# A minibinder for a DUF4417 domain-containing protein

The starting design is a 74-residue minibinder that lays an N-terminal loop and two helices against a DUF4417 domain-containing protein from the Terrabacteria group. All structures and binding changes described here are computational predictions, not observations.

Target sequence (possibly one domain of the protein): MHFYEFDYLFERVWRDPRRYLPILRRFNGVILPDFSVYRDMPLVMQLWNIYRSRAIGFWLQANGVEVIVNVRWGDRRTYRVCCDGAPKGGVIAVGTVGAVQSTEDRLFFAEGLAVVVRRLDPKAIVVYGSAPEEIFGRYREAGIEIVQFASETSCAHGEVA

Starting design: MKRRRRLQLRDPKSFLLRAVEILMEDDDDDNKENVKMFLELAKEFADDASDDLKDFLKDQFDDEDAVELFEKFQ

Structure prediction before any mutation:
Amino acid sequence: MHFYEFDYLFERVWRDPRRYLPILRRFNGVILPDFSVYRDMPLVMQLWNIYRSRAIGFWLQANGVEVIVNVRWGDRRTYRVCCDGAPKGGVIAVGTVGAVQSTEDRLFFAEGLAVVVRRLDPKAIVVYGSAPEEIFGRYREAGIEIVQFASETSCAHGEVA
Amino acid sequence: MKRRRRLQLRDPKSFLLRAVEILMEDDDDDNKENVKMFLELAKEFADDASDDLKDFLKDQFDDEDAVELFEKFQ
Repeated sequence: MHFYEFDYLFERVWRDPRRYLPILRRFNGVILPDFSVYRDMPLVMQLWNIYRSRAIGFWLQANGVEVIVNVRWGDRRTYRVCCDGAPKGGVIAVGTVGAVQSTEDRLFFAEGLAVVVRRLDPKAIVVYGSAPEEIFGRYREAGIEIVQFASETSCAHGEVA
Repeated sequence: MKRRRRLQLRDPKSFLLRAVEILMEDDDDDNKENVKMFLELAKEFADDASDDLKDFLKDQFDDEDAVELFEKFQ
């Protein structure tokens, strides 16, 4: 299985998805966009960025591309809805870049992640960015596979699992 | 062995309703403007609103505003 993530390109994919469809079909799996969602941005922007990642994924899937959902949340108002439409018992991706810098950030990230894991019951979590043991260790000990990638090395690279 | 298709994403129409519900429940004087903005942004991937979303908009907005919102999906 190859993971492919085009964070800096997904604004372009959003604008013209049919242009990029042939390229994306060449991969065995595409991690959905990690559009920025921060707990201090306006709620409508939090919901918009969560929605459009999910919408791109649904469209890609309908066009024969296998996808790995990237689950992103902002403040508490988004913890449950960010799971809507995502499958249970599978592989999810989360991004930690810019989300786990301070102690406060780590506490809120962990709070949202706990809701996500409870609702989606993932067998594996792909982490874009740092994977602090204080946040992810309990899930590894519970048998959830934790696979980490640095965000800047995720552009257009493939890995064989 | 991984299958080509293990688990499927669902159509995000249900997300639209839940997002609108969340925006309307938020303690923000601009709730209505935020709903209008969200739906305008979302329309490229939503050909039509679900019946549940239409019912919610009719319940929360007066008839003139509800018609304006429906025009974004038609």

In the binder's loop, Leu9 sits against target Gly57, Val67 and Val69, with backbone hydrogen bonds from Leu9 to target Gln61 and from Arg10 to target Gly85. The binder's first helix presents Phe15, Leu16, Ala19, Ile22 and Leu23 to a largely hydrophobic surface of target Leu43, Val44, Leu47, Ile50, Tyr51 and Val81. Its second helix brings Phe38 and Leu41 to target Trp48, and Phe45 to target Trp14. Binder Arg18 and Asp26 form salt bridges with target Asp84 and Arg77, respectively.

Every mutation is in the binder, and each design is built on and compared with the template, the best design so far.

## Phe15 to Trp and Leu23 to Gln

Phe15 to Trp with Leu23 to Gln is likely a major setback for binding. In the template, Phe15 rests on target Ile50, Tyr51 and Val81, and Leu23 on target Leu43, Val44 and Leu47. The variant cannot be placed reliably, so its contacts are unknown. A bulkier ring may crowd the first site, or a polar amide may suit the second poorly. Neither mutation is kept.

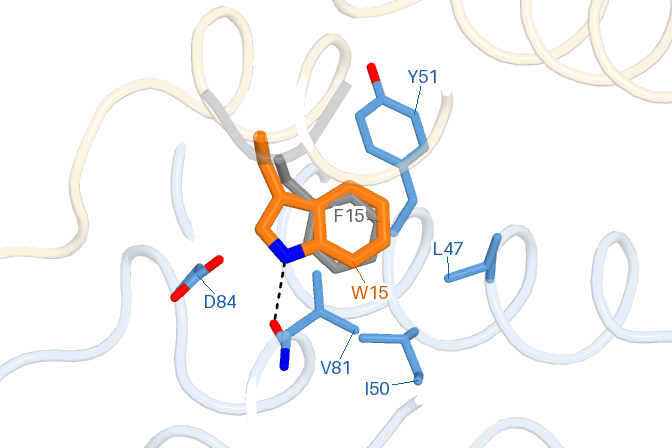
Phe15 to Trp near target Ile50, Tyr51 and Val81, with the old side chain in gray, the new one in orange and target residues in blue. Dashes in these pictures mark polar contacts in a single prediction; the discussion ignores those that don't recur across predictions.

## Phe15 to Ile and Ala19 to Ser

Of the template and the variant with Phe15 to Ile and Ala19 to Ser, the better predicted binder is the variant. Ile15 keeps target Tyr51 and Val81 and reaches Arg54 and Asp84, while Ser19 touches target Leu47 as alanine does. Binder Arg18 no longer leans on target Asp84, and binder Asn34 leaves target Val44. The branched isoleucine may fit better than a flat ring, though the two mutations are not tested apart. Both enter the template.

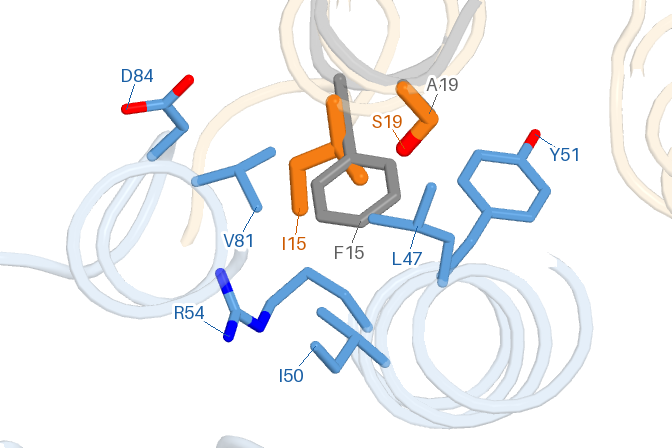
Phe15 to Ile and Ala19 to Ser among target Leu47, Tyr51, Arg54, Val81 and Asp84.

## Leu16 to His and Asp26 to Asn

Against the template, Leu16 to His with Asp26 to Asn likely loses heavily on binding. His16 only grazes target Tyr51, which leucine covers. Asn26 stays beside target Arg77 but has no charge for the salt bridge, and it loses target Leu43. Either loss could explain the result, and both mutations are dropped.

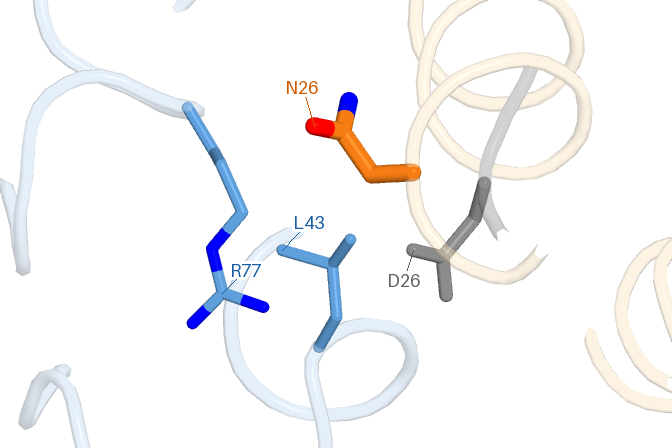
Asp26 to Asn beside target Leu43 and Arg77.

## Leu9 to Trp and Ala46 to Met

Leu9 to Trp with Ala46 to Met is likely a wash. Trp9 keeps leucine's neighbors and extends to target Leu32, Phe58 and Pro87, but the backbone hydrogen bond to target Gln61 disappears, and adjacent binder Gln8 and Arg10 lose packing. Met46 gives up alanine's faint touch on target Tyr51. The site seems to have room for a large ring, at a cost to the loop around it. The template is unchanged.

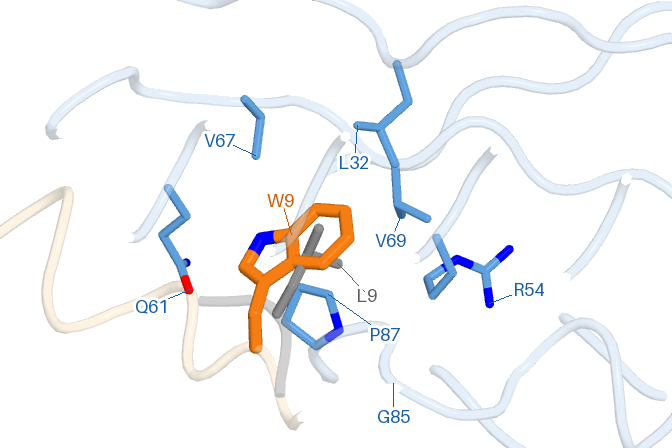
Leu9 to Trp among target Leu32, Arg54, Gln61, Val67, Val69 and Pro87.

## Asp11 to Thr and Leu41 to Met

Between the template and the variant with Asp11 to Thr and Leu41 to Met, neither is predicted to bind better. Thr11 meets target Phe58 just as aspartate does, which suggests that the charge is dispensable. Met41 preserves a nonpolar contact with target Trp48 and adds target Met45, without evident benefit. Neither mutation is carried forward.

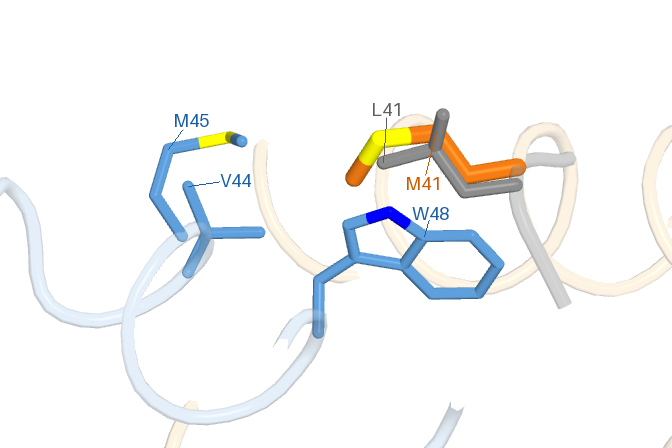
Leu41 to Met near target Val44, Met45 and Trp48.

## Gln8 to Thr and Leu41 to Asp

Compared with the template, Gln8 to Thr with Leu41 to Asp likely loses on binding. Thr8 retains glutamine's contact with target Gln61, whereas Asp41 hardly reaches target Trp48. A short, charged side chain covers an indole ring poorly compared with leucine or methionine, making position 41 the more plausible cause. The template stands.

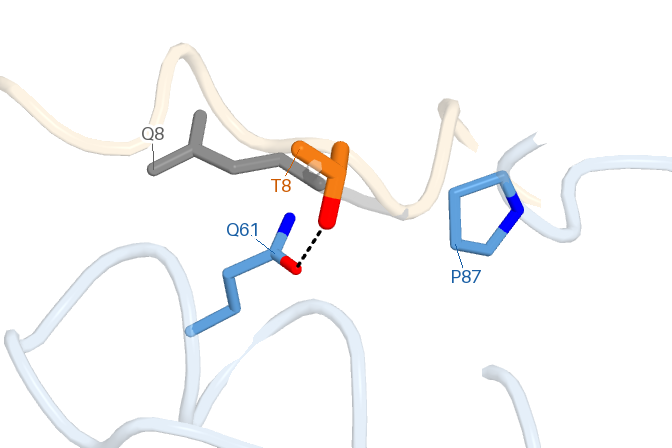
Gln8 to Thr near target Gln61 and Pro87.

## Leu53 to Met

Leu53 to Met is likely an improvement. Leucine, in the binder's third helix, has no lasting contact with the target, but methionine reaches target Val13, Trp14 and Trp59. Binder Ser50 also gains a backbone hydrogen bond with target Trp14. Methionine is long, flexible and well suited to aromatic faces, which probably lets it settle against the tryptophans where branched leucine falls short. Met53 joins the template.

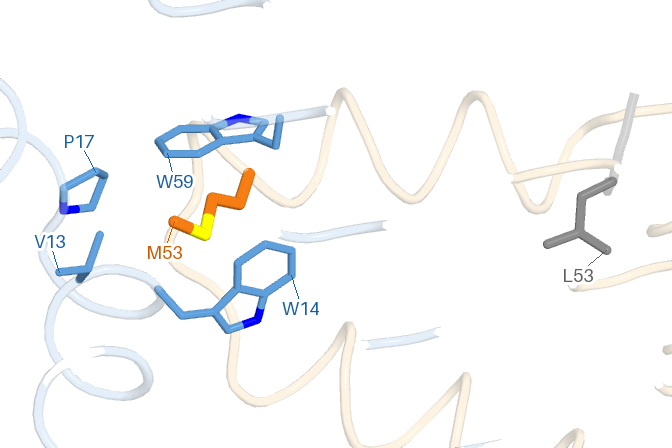
Leu53 to Met near target Val13, Trp14 and Trp59, with the old binder overlaid on the new pose.

## Asp11 to Ile and Phe45 to Leu

Of the template and the variant with Asp11 to Ile and Phe45 to Leu, the template is by far the better predicted binder. There, Asp11 touches target Phe58, and Phe45 nestles among target Trp14, Trp48, Arg52 and Ile56. No trustworthy arrangement emerges for the variant. Since position 11 accepts the similarly branched threonine, suspicion falls on the loss of the ring at 45, though isoleucine is not cleared. Both mutations are discarded.

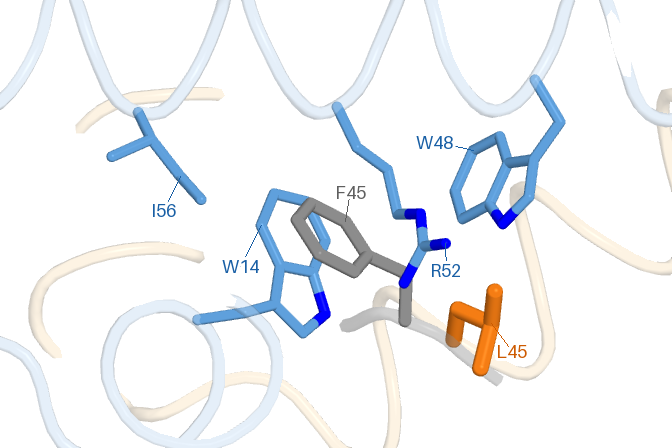
Phe45 to Leu among target Trp14, Trp48, Arg52 and Ile56.

## Phe38 to Val and Ala49 to Pro

Against the template, Phe38 to Val with Ala49 to Pro likely loses by a wide margin. Phe38 spans target Val44, Leu47 and Trp48, while the smaller valine reaches only Val44. Pro49 loses alanine's contact with target Trp14, and its rigid ring may distort the loop: binder Ser50 loses its hydrogen bond to target Trp14, and binder Phe45 slips off target Arg52 and Ile56. With losses at both sites, neither can be singled out. The template stays.

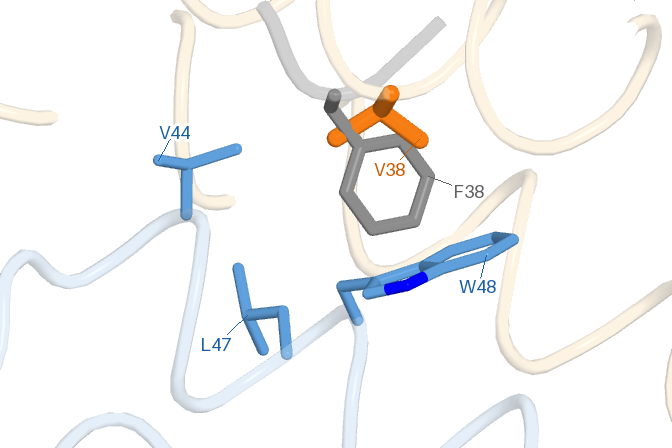
Phe38 to Val beside target Val44, Leu47 and Trp48.

## Arg6 to Ser and Leu23 to Lys

Arg6 to Ser with Leu23 to Lys is likely a large setback. Position 6, previously free of the target, gains a backbone hydrogen bond to target Glu66. Lys23, however, abandons target Leu43, Val44 and Leu47, and nearby binder Asp26 also comes off target Leu43. Both designs with a polar residue at 23 fare badly, which suggests that this patch needs a hydrophobic partner, although each carries a second mutation. Neither change is kept.

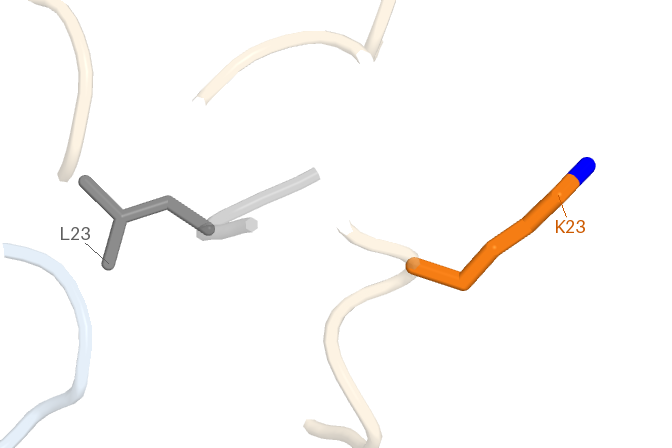
Leu23 to Lys, with the old binder overlaid on the new pose and no target residue near enough to draw.

## Ser19 to Phe and Phe56 to Met

Between the template and the variant with Ser19 to Phe and Phe56 to Met, the better predicted binder is the template. Phe19 reaches beyond target Leu47 to Ile50, Tyr51 and Val81, and Met56 keeps phenylalanine's contacts with target Phe58 and Trp59. Meanwhile, binder Gln8 leaves target Gln61, and binder Leu9 loses target Arg54 and Val67. A bulky residue at 19 may nudge the binder out of its seat, though Met56 could also contribute. Both mutations are dropped.

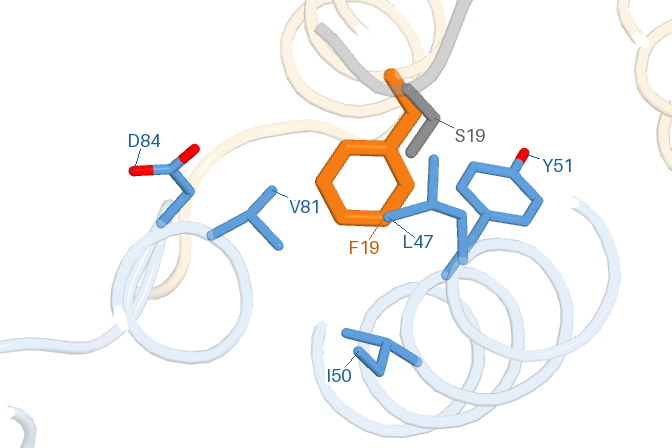
Ser19 to Phe among target Leu47, Ile50, Tyr51 and Val81.

## Ser19 to Asp

Against the template, Ser19 to Asp likely loses badly on binding. Aspartate trades target Leu47 for Val81 and lies close to the negatively charged target Asp84. Binder Gln8, Leu9 and Asp11 each shed packing too. Charge repulsion and the cost of placing a carboxylate on a nonpolar surface are plausible causes. With the phenylalanine result, this points to a small, neutral residue here, and Ser19 stays.

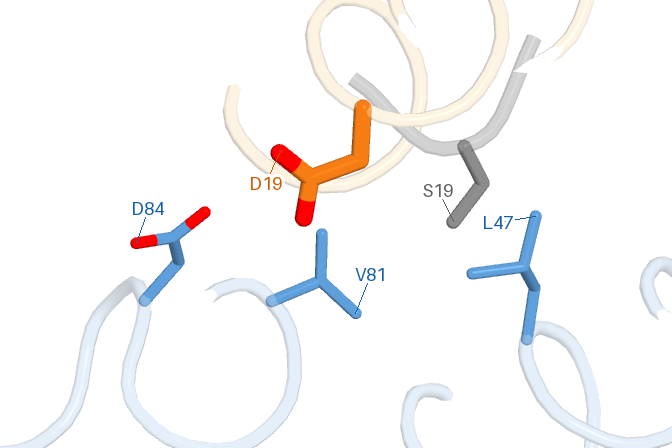
Ser19 to Asp near target Leu47, Val81 and Asp84.

## Arg4 to Tyr and Leu16 to Phe

Arg4 to Tyr with Leu16 to Phe is likely an improvement. Arg4 has no settled partner, whereas Tyr4 lies against target Val91, Lys123 and Ala124, extending the interface along the binder's N-terminal loop. Phe16 keeps leucine's contact with target Tyr51 and offers it a broad, nonpolar ring. Either could supply the gain, and both enter the template.

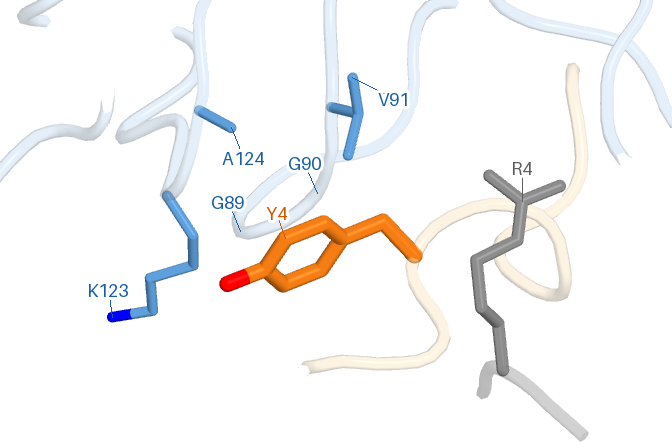
Arg4 to Tyr near target Val91, Lys123 and Ala124, with the old binder overlaid on the new pose.

## Leu9 to Val and Gln60 to Asp

Of the template and the variant with Leu9 to Val and Gln60 to Asp, the template is expected to bind better. Val9 keeps target Arg54, Val69 and the backbone hydrogen bond to Gln61, but no longer reaches Gly57, Phe58 or Val67. Asp60 hydrogen-bonds to target Tyr51 as glutamine does. An underfilled site at position 9 is the likelier explanation, consistent with the larger tryptophan being tolerated. Neither mutation is kept.

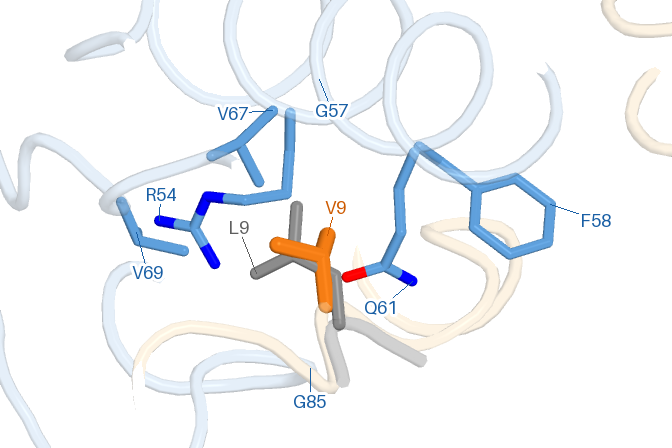
Leu9 to Val among target Arg54, Gly57, Phe58, Gln61, Val67 and Val69.

## Pro12 to Met

Compared with the template, Pro12 to Met likely loses on binding. Methionine meets the same target residues as proline: Tyr51, Arg54, Ala55 and Phe58. Yet the binder shifts, with its Leu7 moving from target Pro87 toward Arg54, Gly57 and Phe58, and its Tyr4 and Gln8 losing contacts. Proline's compact, rigid ring probably holds the loop in register just before the first helix. Pro12 stays.

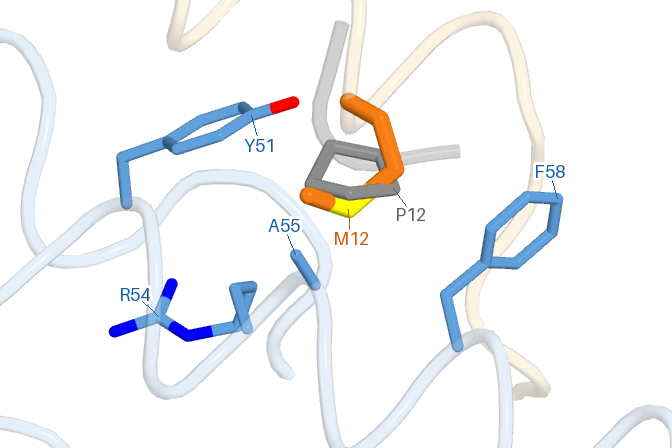
Pro12 to Met among target Tyr51, Arg54, Ala55 and Phe58.

## Arg6 to His and Asp52 to Asn

Arg6 to His with Asp52 to Asn is likely a wash. His6 rests on target Ile68, where arginine only brushes target Glu66. Asn52 exchanges a salt bridge with target Arg18 for a hydrogen bond to target Trp59. These changes may offset each other, or both peripheral sites may matter little. The template is unchanged.

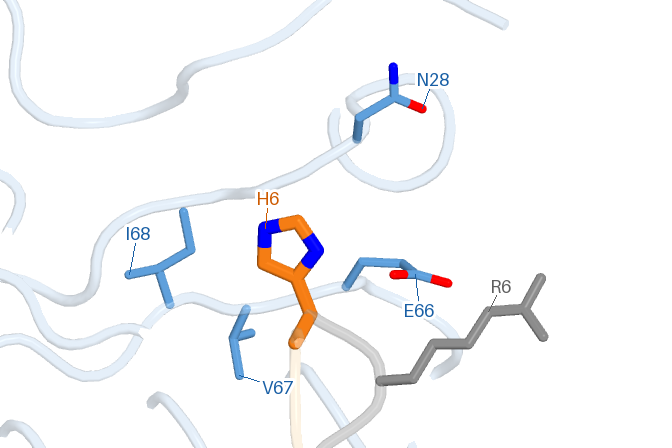
Arg6 to His near target Glu66, Val67 and Ile68.

## Tyr4 to Lys and Arg18 to Lys

Between the template and the variant with Tyr4 to Lys and Arg18 to Lys, neither is the better predicted binder. Lys4 loses tyrosine's hold on target Val91, Lys123 and Ala124. Lys18 keeps target Val81 and adds a salt bridge with target Asp84, while binder Ser14 hydrogen-bonds to target Asp84 and binder Glu21 pairs with target Arg80. The polar gains may compensate for the lost ring, or Tyr4 may contribute less than its contacts suggest. Neither mutation is adopted.

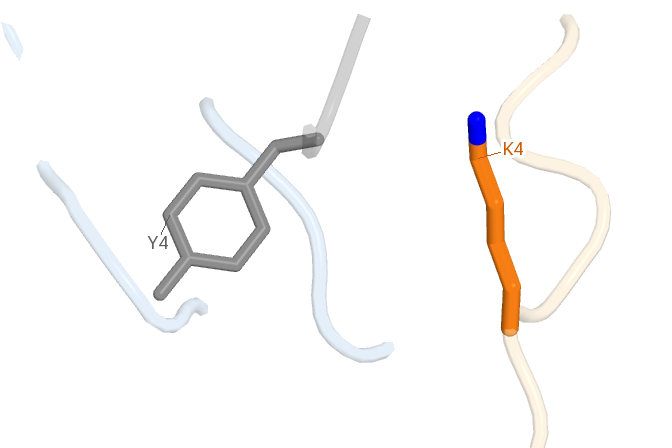
Tyr4 to Lys, with the old binder overlaid on the new pose and no target residue within drawing range.

## Arg5 to Tyr and Ile22 to Val

Against the template, Arg5 to Tyr with Ile22 to Val likely ties on binding. Tyr5 finds target Lys123, where arginine has no regular partner. The shorter Val22 keeps target Leu47 but loses Leu43 and Val81. A small gain may balance a small loss, and the template stands.

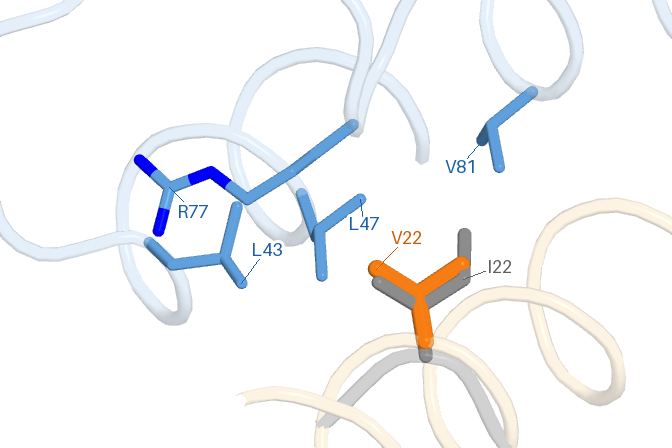
Ile22 to Val near target Leu43, Leu47 and Val81.

## The final design

The best design overall carries Arg4 to Tyr, Phe15 to Ile, Leu16 to Phe, Ala19 to Ser and Leu53 to Met. It is predicted to bind far better than the starting design, and its interface is modelled with confidence.

Final sequence: MKRYRRLQLRDPKSIFLRSVEILMEDDDDDNKENVKMFLELAKEFADDASDDMKDFLKDQFDDEDAVELFEKFQ

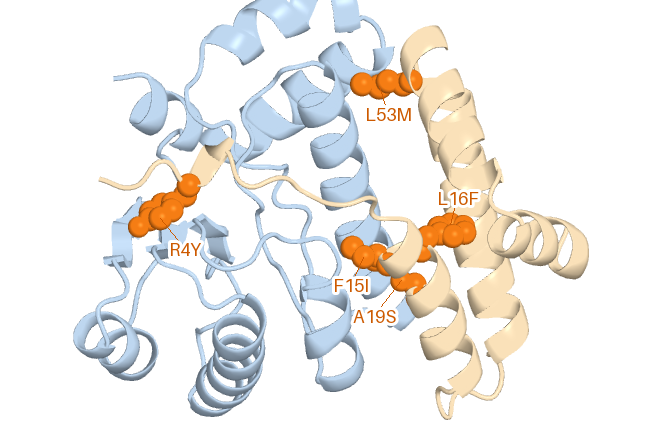
The whole final complex, with the target in pale blue, the binder in pale orange and the side chains that differ from the start as orange spheres.

## What this target wants

The predictions favor well-fitted hydrophobic cover of the target surface running from Leu43 to Trp59, together with target Trp14 and Val81. Because most mutations come in pairs, the clearest evidence concerns binder positions 12, 19 and 53: proline is preferred to methionine at 12, serine to aspartate at 19, and methionine to leucine at 53.

Elsewhere in the binder, the favored first helix has isoleucine at 15, phenylalanine at 16 against target Tyr51, a small neutral residue at 19 and leucine at 23, followed by Asp26 opposite target Arg77. The second helix does best with aromatic rings at 38 and 45 and leucine or methionine at 41, all around target Trp48. In the N-terminal loop, position 9 appears to need a hydrophobic side chain at least as large as leucine, while tyrosine at 4 is useful at most, not essential.

The predictions argue against polar or charged replacements at binder positions 16, 23 and 41, smaller side chains at 9, 38 and 45, added bulk at 15 and 19, proline at 49, and especially a negative charge at 19 near target Asp84. Extra contacts alone do not ensure better predicted binding, particularly when they come with a disturbed N-terminal loop.